Changing a helical minibinder against a Bacteroidia ACT domain-containing protein

The binder covers a stretch of beta sheet on its target, an ACT domain-containing protein from Bacteroidia, along with an adjoining loop and part of a helix. This surface has valines, an isoleucine and aromatic rings in the middle and glutamates around the edges. The binder is an 83-residue minibinder that meets it with two helices. All structures and binding outcomes here are computational estimates, and none has been measured.

Target sequence: MRQIVITISEIYLNRLSIVAEELHKEGLIITHLYEFGVIIGVAEEELIPRIRAHKEIVSLVEEKKIDIPPPYTEIQ

Starting binder sequence: SEEELKKLMKYLKELRKALEELKKENPSSSLVKAFKRILKFLIKKVAKYAEEEDSEEVEELKEEAYSLAEIINEIEKEIKKEQ

Each step changes the running best and is compared with it.

The first step is K23R, at a helix 1 lysine with no lasting target contact. Predicted binding is about the same. Arginine makes no lasting contact either and keeps the charge, so the starting design remains the running best.

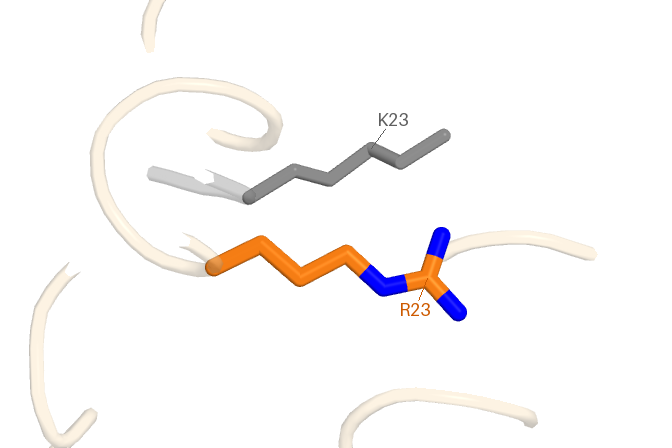
K23R, with no target residue near enough to draw; close-ups show old side chains in gray, new ones in orange and target residues in blue. The close-ups each come from a single predicted structure, whose polar contacts are dashed; only those that persist from model to model count as bonds in the text.

Next comes Y11V/S30K/R37H. Y11, in helix 1, rests on target L13 and F36. In helix 2, S30 hydrogen-bonds to target E63, and R37 grazes target T7 and S59. The set is predicted to weaken binding greatly, and no reliable complex emerges. Losing the tyrosine ring or crowding the sheet with lysine could each be responsible.

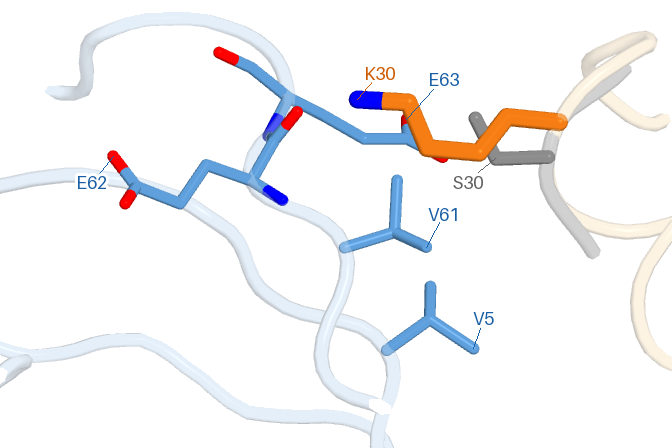
S30K overlaid on the earlier pose, with target V5, V61, E62 and E63.

S30A, taken alone, removes the hydroxyl that bonds to target E63. This is predicted to improve binding, and it is kept. Alanine lies against target V5, V61 and E63, so a small nonpolar group probably suits this valine-lined spot better than a polar one. Alanine also favors a helix.

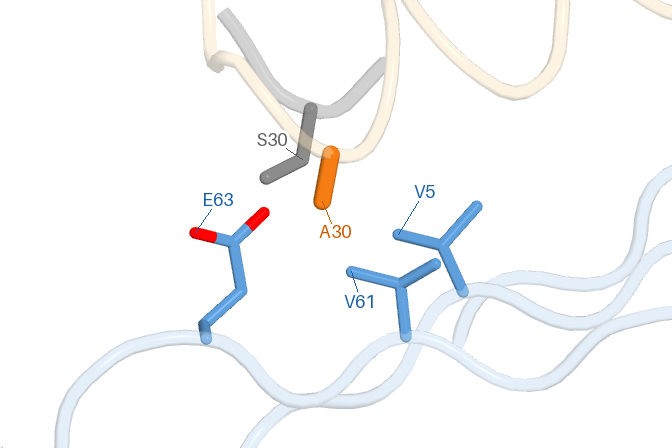
S30A with target V5, V61 and E63.

E14Q changes a helix 1 glutamate that touches target Y34, E35 and F36, bonding to the backbone of E35 while sitting near its negative charge. The modelled interaction gets stronger, and Q14 joins the running best. Glutamine hydrogen-bonds to target E35 and still lies against E35 and F36. It likely helps by removing the repulsion while keeping the same reach.

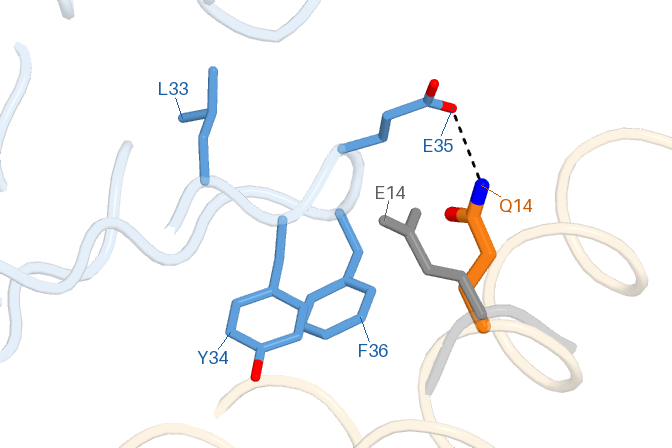
E14Q with target L33, Y34, E35 and F36.

S28H replaces a loop serine that hydrogen-bonds to target E63. The variant is predicted to bind more weakly and is dropped. Histidine keeps the bond and adds packing against E63, so the contacts don't explain the loss.

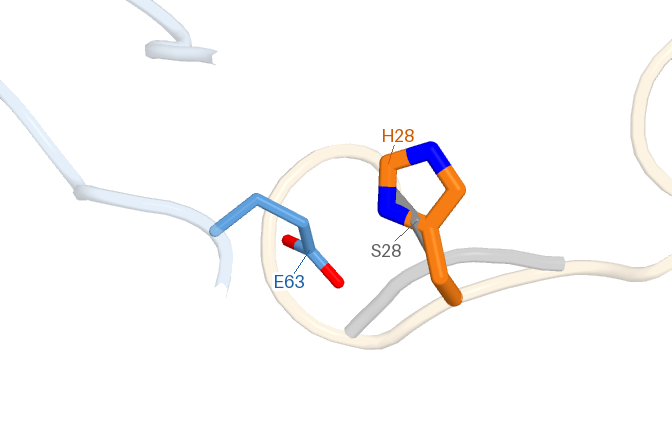
S28H with target E63.

In Q14N/S28K/R37F, the outgoing Q14 and S28 bond to target E35 and E63 respectively, and R37 lies on target T7 and S59. Together these changes are predicted to impair binding severely. The shorter N14 keeps its bond but packs only against target F36, K28 hardly reaches target E63, and F37 sits on target T7 and V58. The cost may be spread over several small losses.

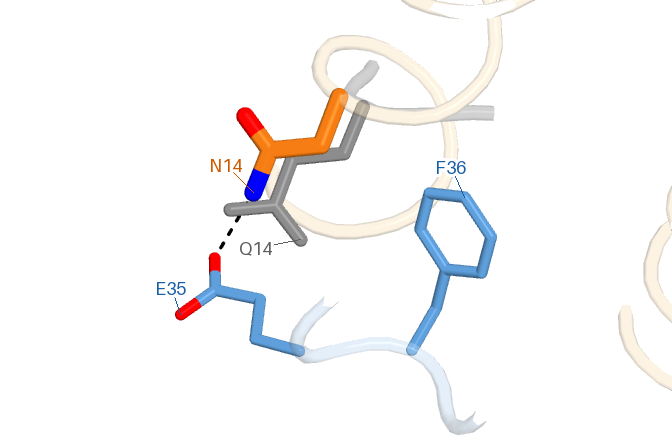
Q14N with target E35 and F36.

A18G/S28T/L31Y alters A18, which touches target Y34 from helix 1, S28 with its bond to target E63, and L31, which covers target V5 and I40 from helix 2. The modelled interaction gets much weaker, with no dependable placement of the binder. Glycine may loosen the helix and tyrosine may crowd the sheet, but their effects can't be separated.

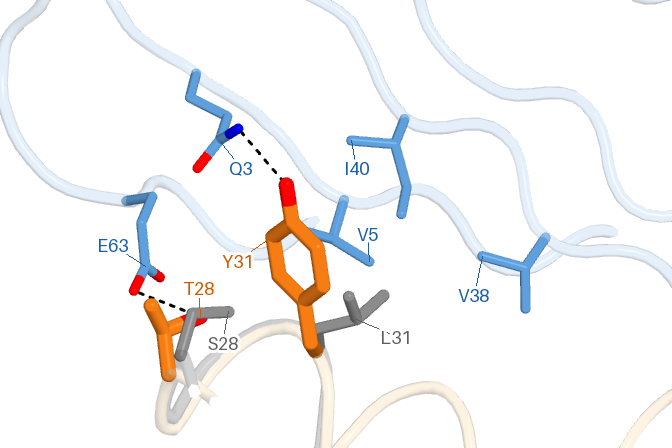
L31Y and S28T with target Q3, V5, V38, I40 and E63.

Y11L/A30K/K45Q follows. Y11 now leans on target E35 and F36, A30 on target V5, V61 and E63, and K45 in helix 2 just brushes target E10. Predicted binding weakens sharply, and the binder's position becomes uncertain. As in the second step, the ring at 11 is removed and lysine goes in at 30, which makes both suspect without isolating either.

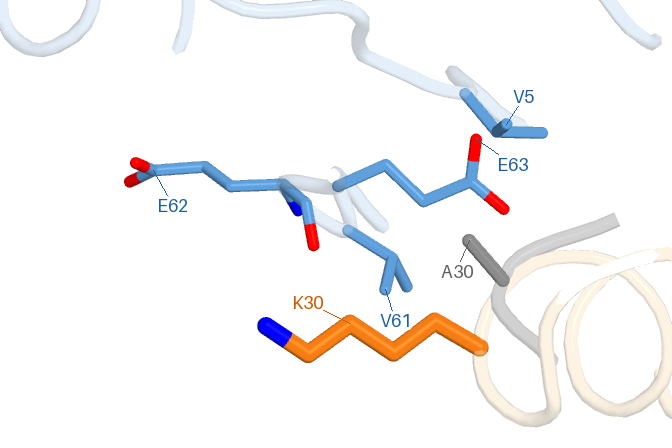
A30K superimposed on the earlier pose, with target V5, V61, E62 and E63.

S28D puts an acid in place of the serine bonded to target E63. It is predicted to weaken binding, so serine stays. Aspartate loses the bond and sits against E63, where like charges probably repel. Binder K45 gains a salt bridge to target E10, but binder A30 and A34 lose their packing on target V5 and V38 respectively.

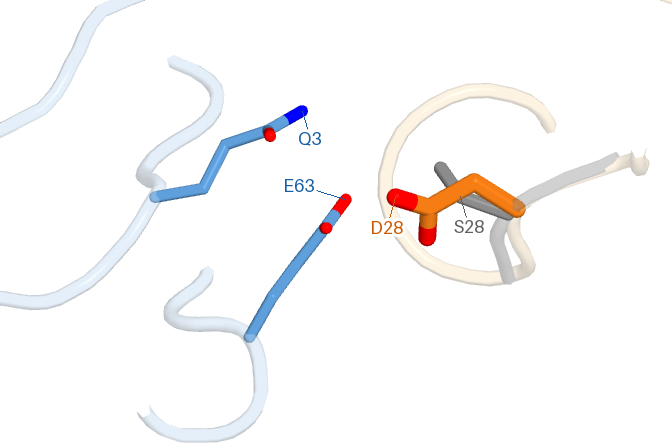
S28D with target Q3 and E63.

F35I changes the helix 2 phenylalanine nestled against target Y34, F36 and V38. The variant is predicted to bind far more weakly and has no trustworthy docked structure. Isoleucine is still hydrophobic, but probably can't span all three residues as a flat ring does.

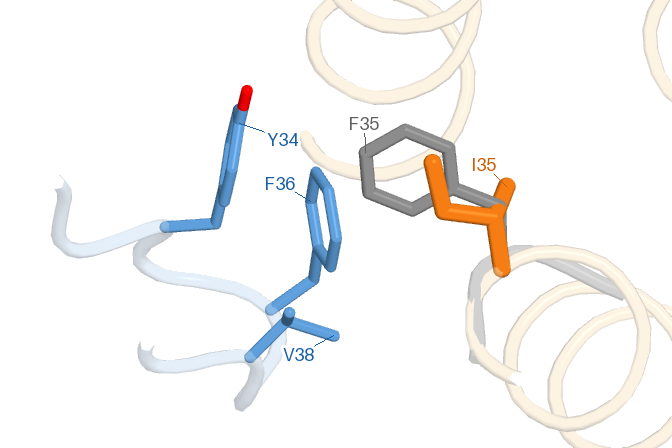
F35I placed on the earlier pose, with target Y34, F36 and V38.

F35V puts valine against the same three target residues. It too is predicted to impair binding heavily, leaving the arrangement of the complex unresolved. Both replacements are smaller and beta-branched, which suggests that this site needs the size and shape of the ring.

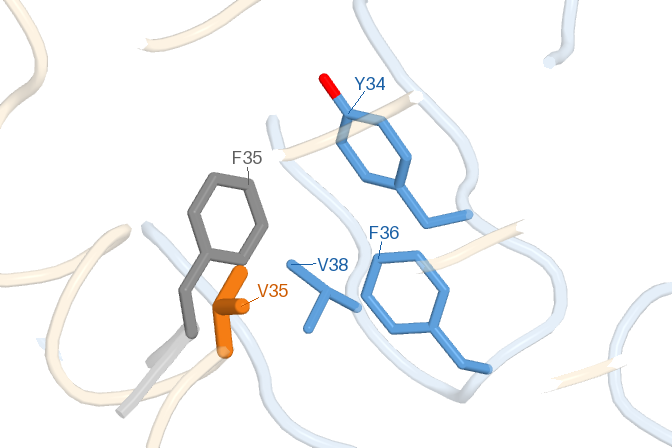
F35V with target Y34, F36 and V38.

A18F enlarges the alanine touching target Y34. The modelled interaction gets far weaker, and no convincing binding mode is found. A methyl group already reaches the target here, so a phenyl ring likely has no room.

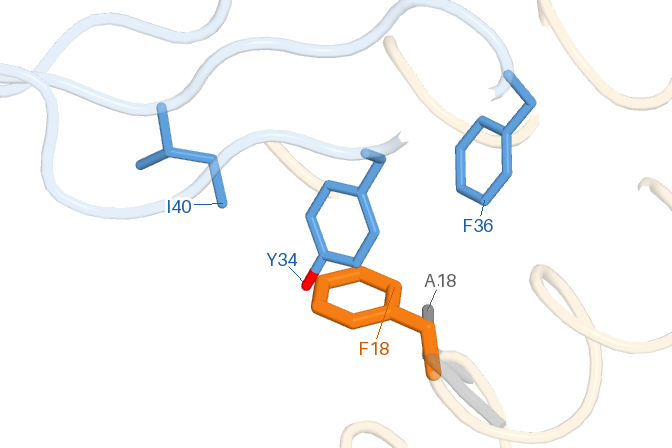
A18F overlaid on the earlier pose, with target Y34, F36 and I40.

L31F/R37V/F41L runs along helix 2, where L31 covers target V5 and I40, R37 lies on target T7 and S59, and F41 meets target E10. The combination is predicted to weaken binding greatly. F31 adds target Q3 and H32 to its contacts, while V37 only skims target T7 and L41 has no lasting partner. Binder A34, I38 and K45 gain contacts too, but these apparently don't make up for the losses at 37 and 41 or for possible crowding at 31.

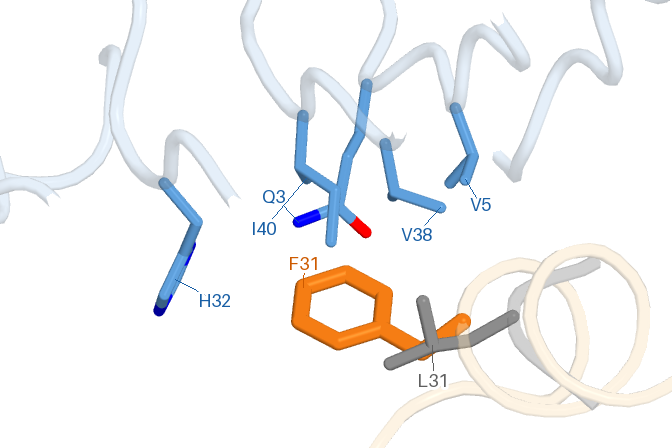
L31F with target Q3, V5, H32, V38 and I40.

L15Y swaps a helix 1 leucine that rests on target F36. Binding is predicted to become much weaker. Tyrosine still touches F36 and binder I38 picks up target T7, but binder A30 comes off target V5 and binder F35 off target V38. The larger side chain may shift how helix 2 sits on the sheet.

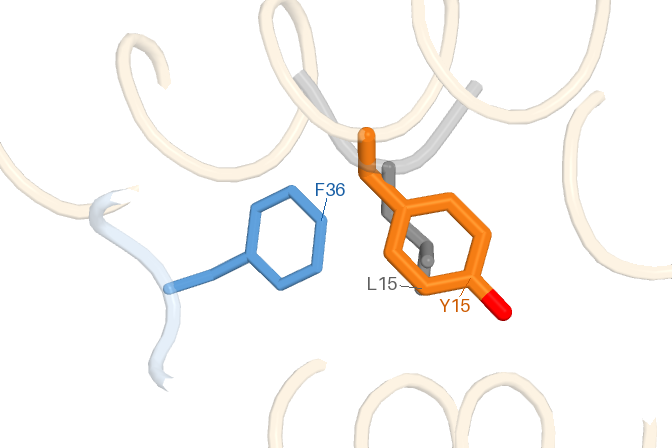
L15Y with target F36.

A30P/L31Q/A34F changes three helix 2 residues facing the sheet: A30 on target V5, V61 and E63, L31 on target V5 and I40, and A34 on target V38. These are predicted to impair binding severely, and the model gives no reliable placement. Proline could distort the helix, glutamine is less hydrophobic and phenylalanine may not fit, so no single cause stands out.

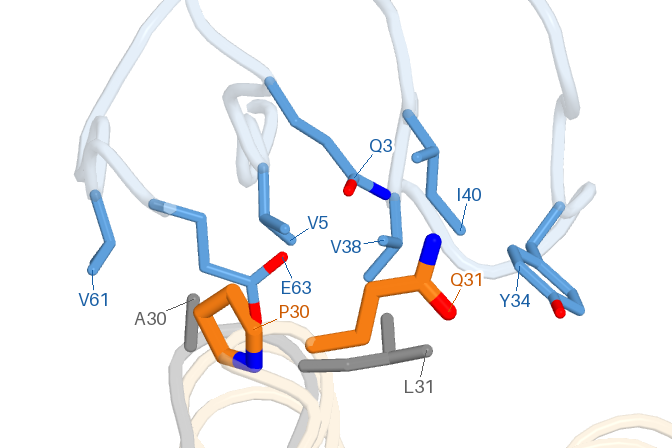
A30P and L31Q superimposed on the earlier pose, with target Q3, V5, Y34, V38, I40, V61 and E63.

L31R puts a long, positive side chain where leucine covers target V5 and I40. The variant is predicted to bind more tightly and becomes the running best. Arginine keeps only the I40 contact, so packing doesn't explain the gain. Its charge may suit the nearby target E63, although no salt bridge appears at this step.

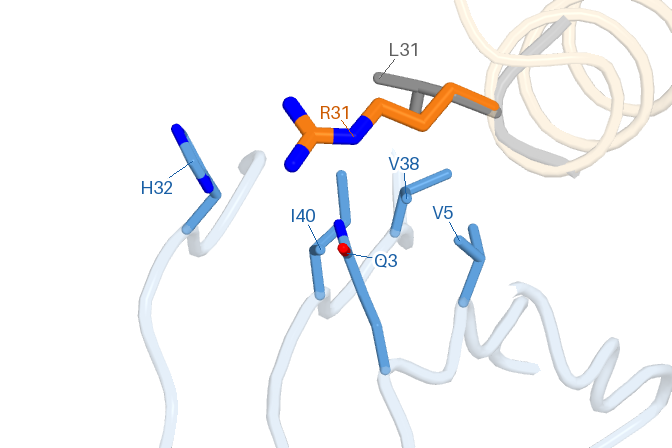
L31R with target Q3, V5, H32, V38 and I40.

In K7Q/I38A/F41Q, K7 in helix 1 has no regular target contact, I38 in helix 2 presses on target F36 and V38, and F41 meets target E10. The set is predicted to strengthen binding, and all three changes are carried forward. Q41 hydrogen-bonds to the backbone of target I8 and E10 and packs against S9 and E10. Q7 remains out of contact, and A38 only brushes target T7, F36 and V38. Binder A34 gains a backbone hydrogen bond with target T7, while binder A30 loses target V5. Perhaps the smaller residue at 38 lets the helix settle where these bonds can form, but none of the three is tested alone.

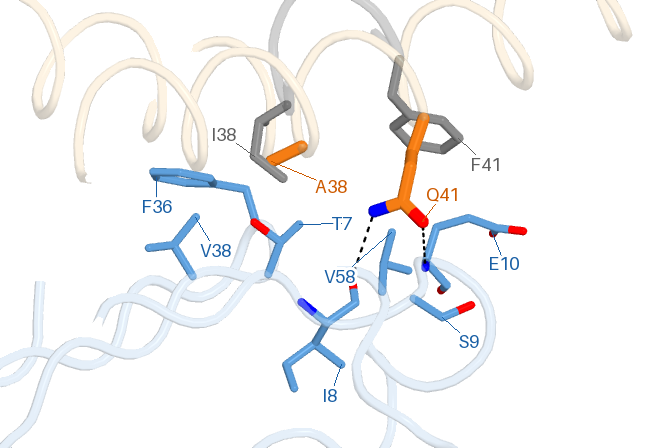
F41Q and I38A with target T7, I8, S9, E10, F36, V38 and V58.

A34W replaces the alanine that sits on target V38 and makes that backbone bond with target T7. The modelled interaction gets much weaker, with no credible docked arrangement. The helix runs close to the sheet here, and tryptophan probably forces them apart.

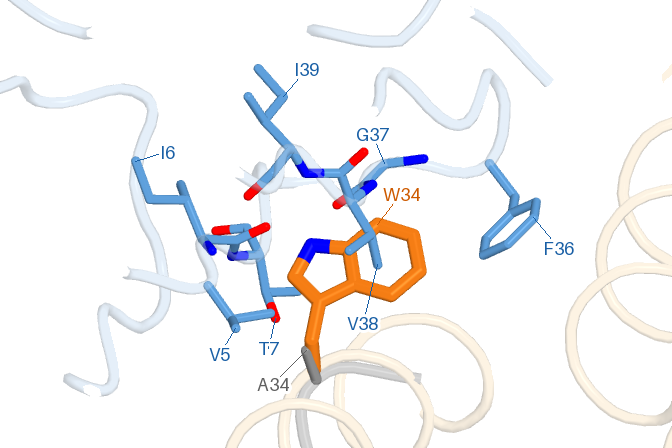
A34W placed on the earlier pose, with target V5, I6, T7, F36, G37, V38 and I39.

The best design overall carries K7Q/E14Q/S30A/L31R/I38A/F41Q and is predicted to bind far more tightly than the start. In its confidently modelled interface, binder R31 forms a salt bridge with target E63, binder K45 forms one with target E10, and binder R37 hydrogen-bonds to target S59.

Final binder sequence: SEEELKQLMKYLKQLRKALEELKKENPSSARVKAFKRALKQLIKKVAKYAEEEDSEEVEELKEEAYSLAEIINEIEKEIKKEQ

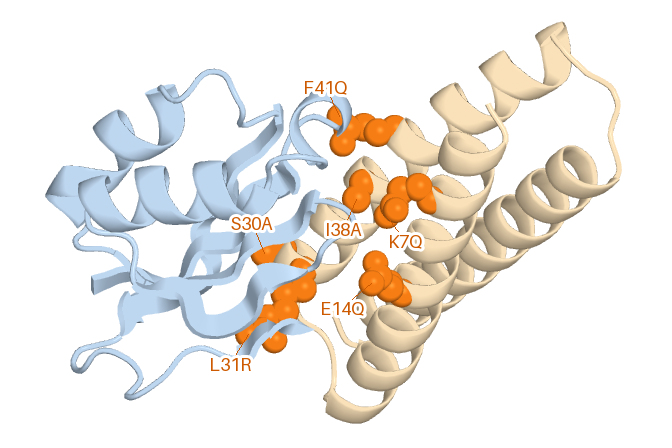
The whole final complex, with the target in pale blue, the binder in pale orange and side chains that differ from the start as orange spheres.

For this target, the predictions favor a close hydrophobic fit around its Y34, F36 and V38. That means phenylalanine at binder position 35, leucine at 15 and, less certainly, tyrosine at 11. Where the binder's helices run close to the target, at 18, 30 and 34, they favor alanine.

At the edges, they favor polar partners for the target's glutamates: glutamine at binder position 14 for E35, and serine at 28 and arginine at 31 for E63. Glutamine at 41 bonds to the target backbone around E10, though it is supported only together with Q7 and A38. The predictions argue against acids at 14 and 28, histidine at 28, bulky rings at 15, 18 and 34, and smaller branched side chains at 35.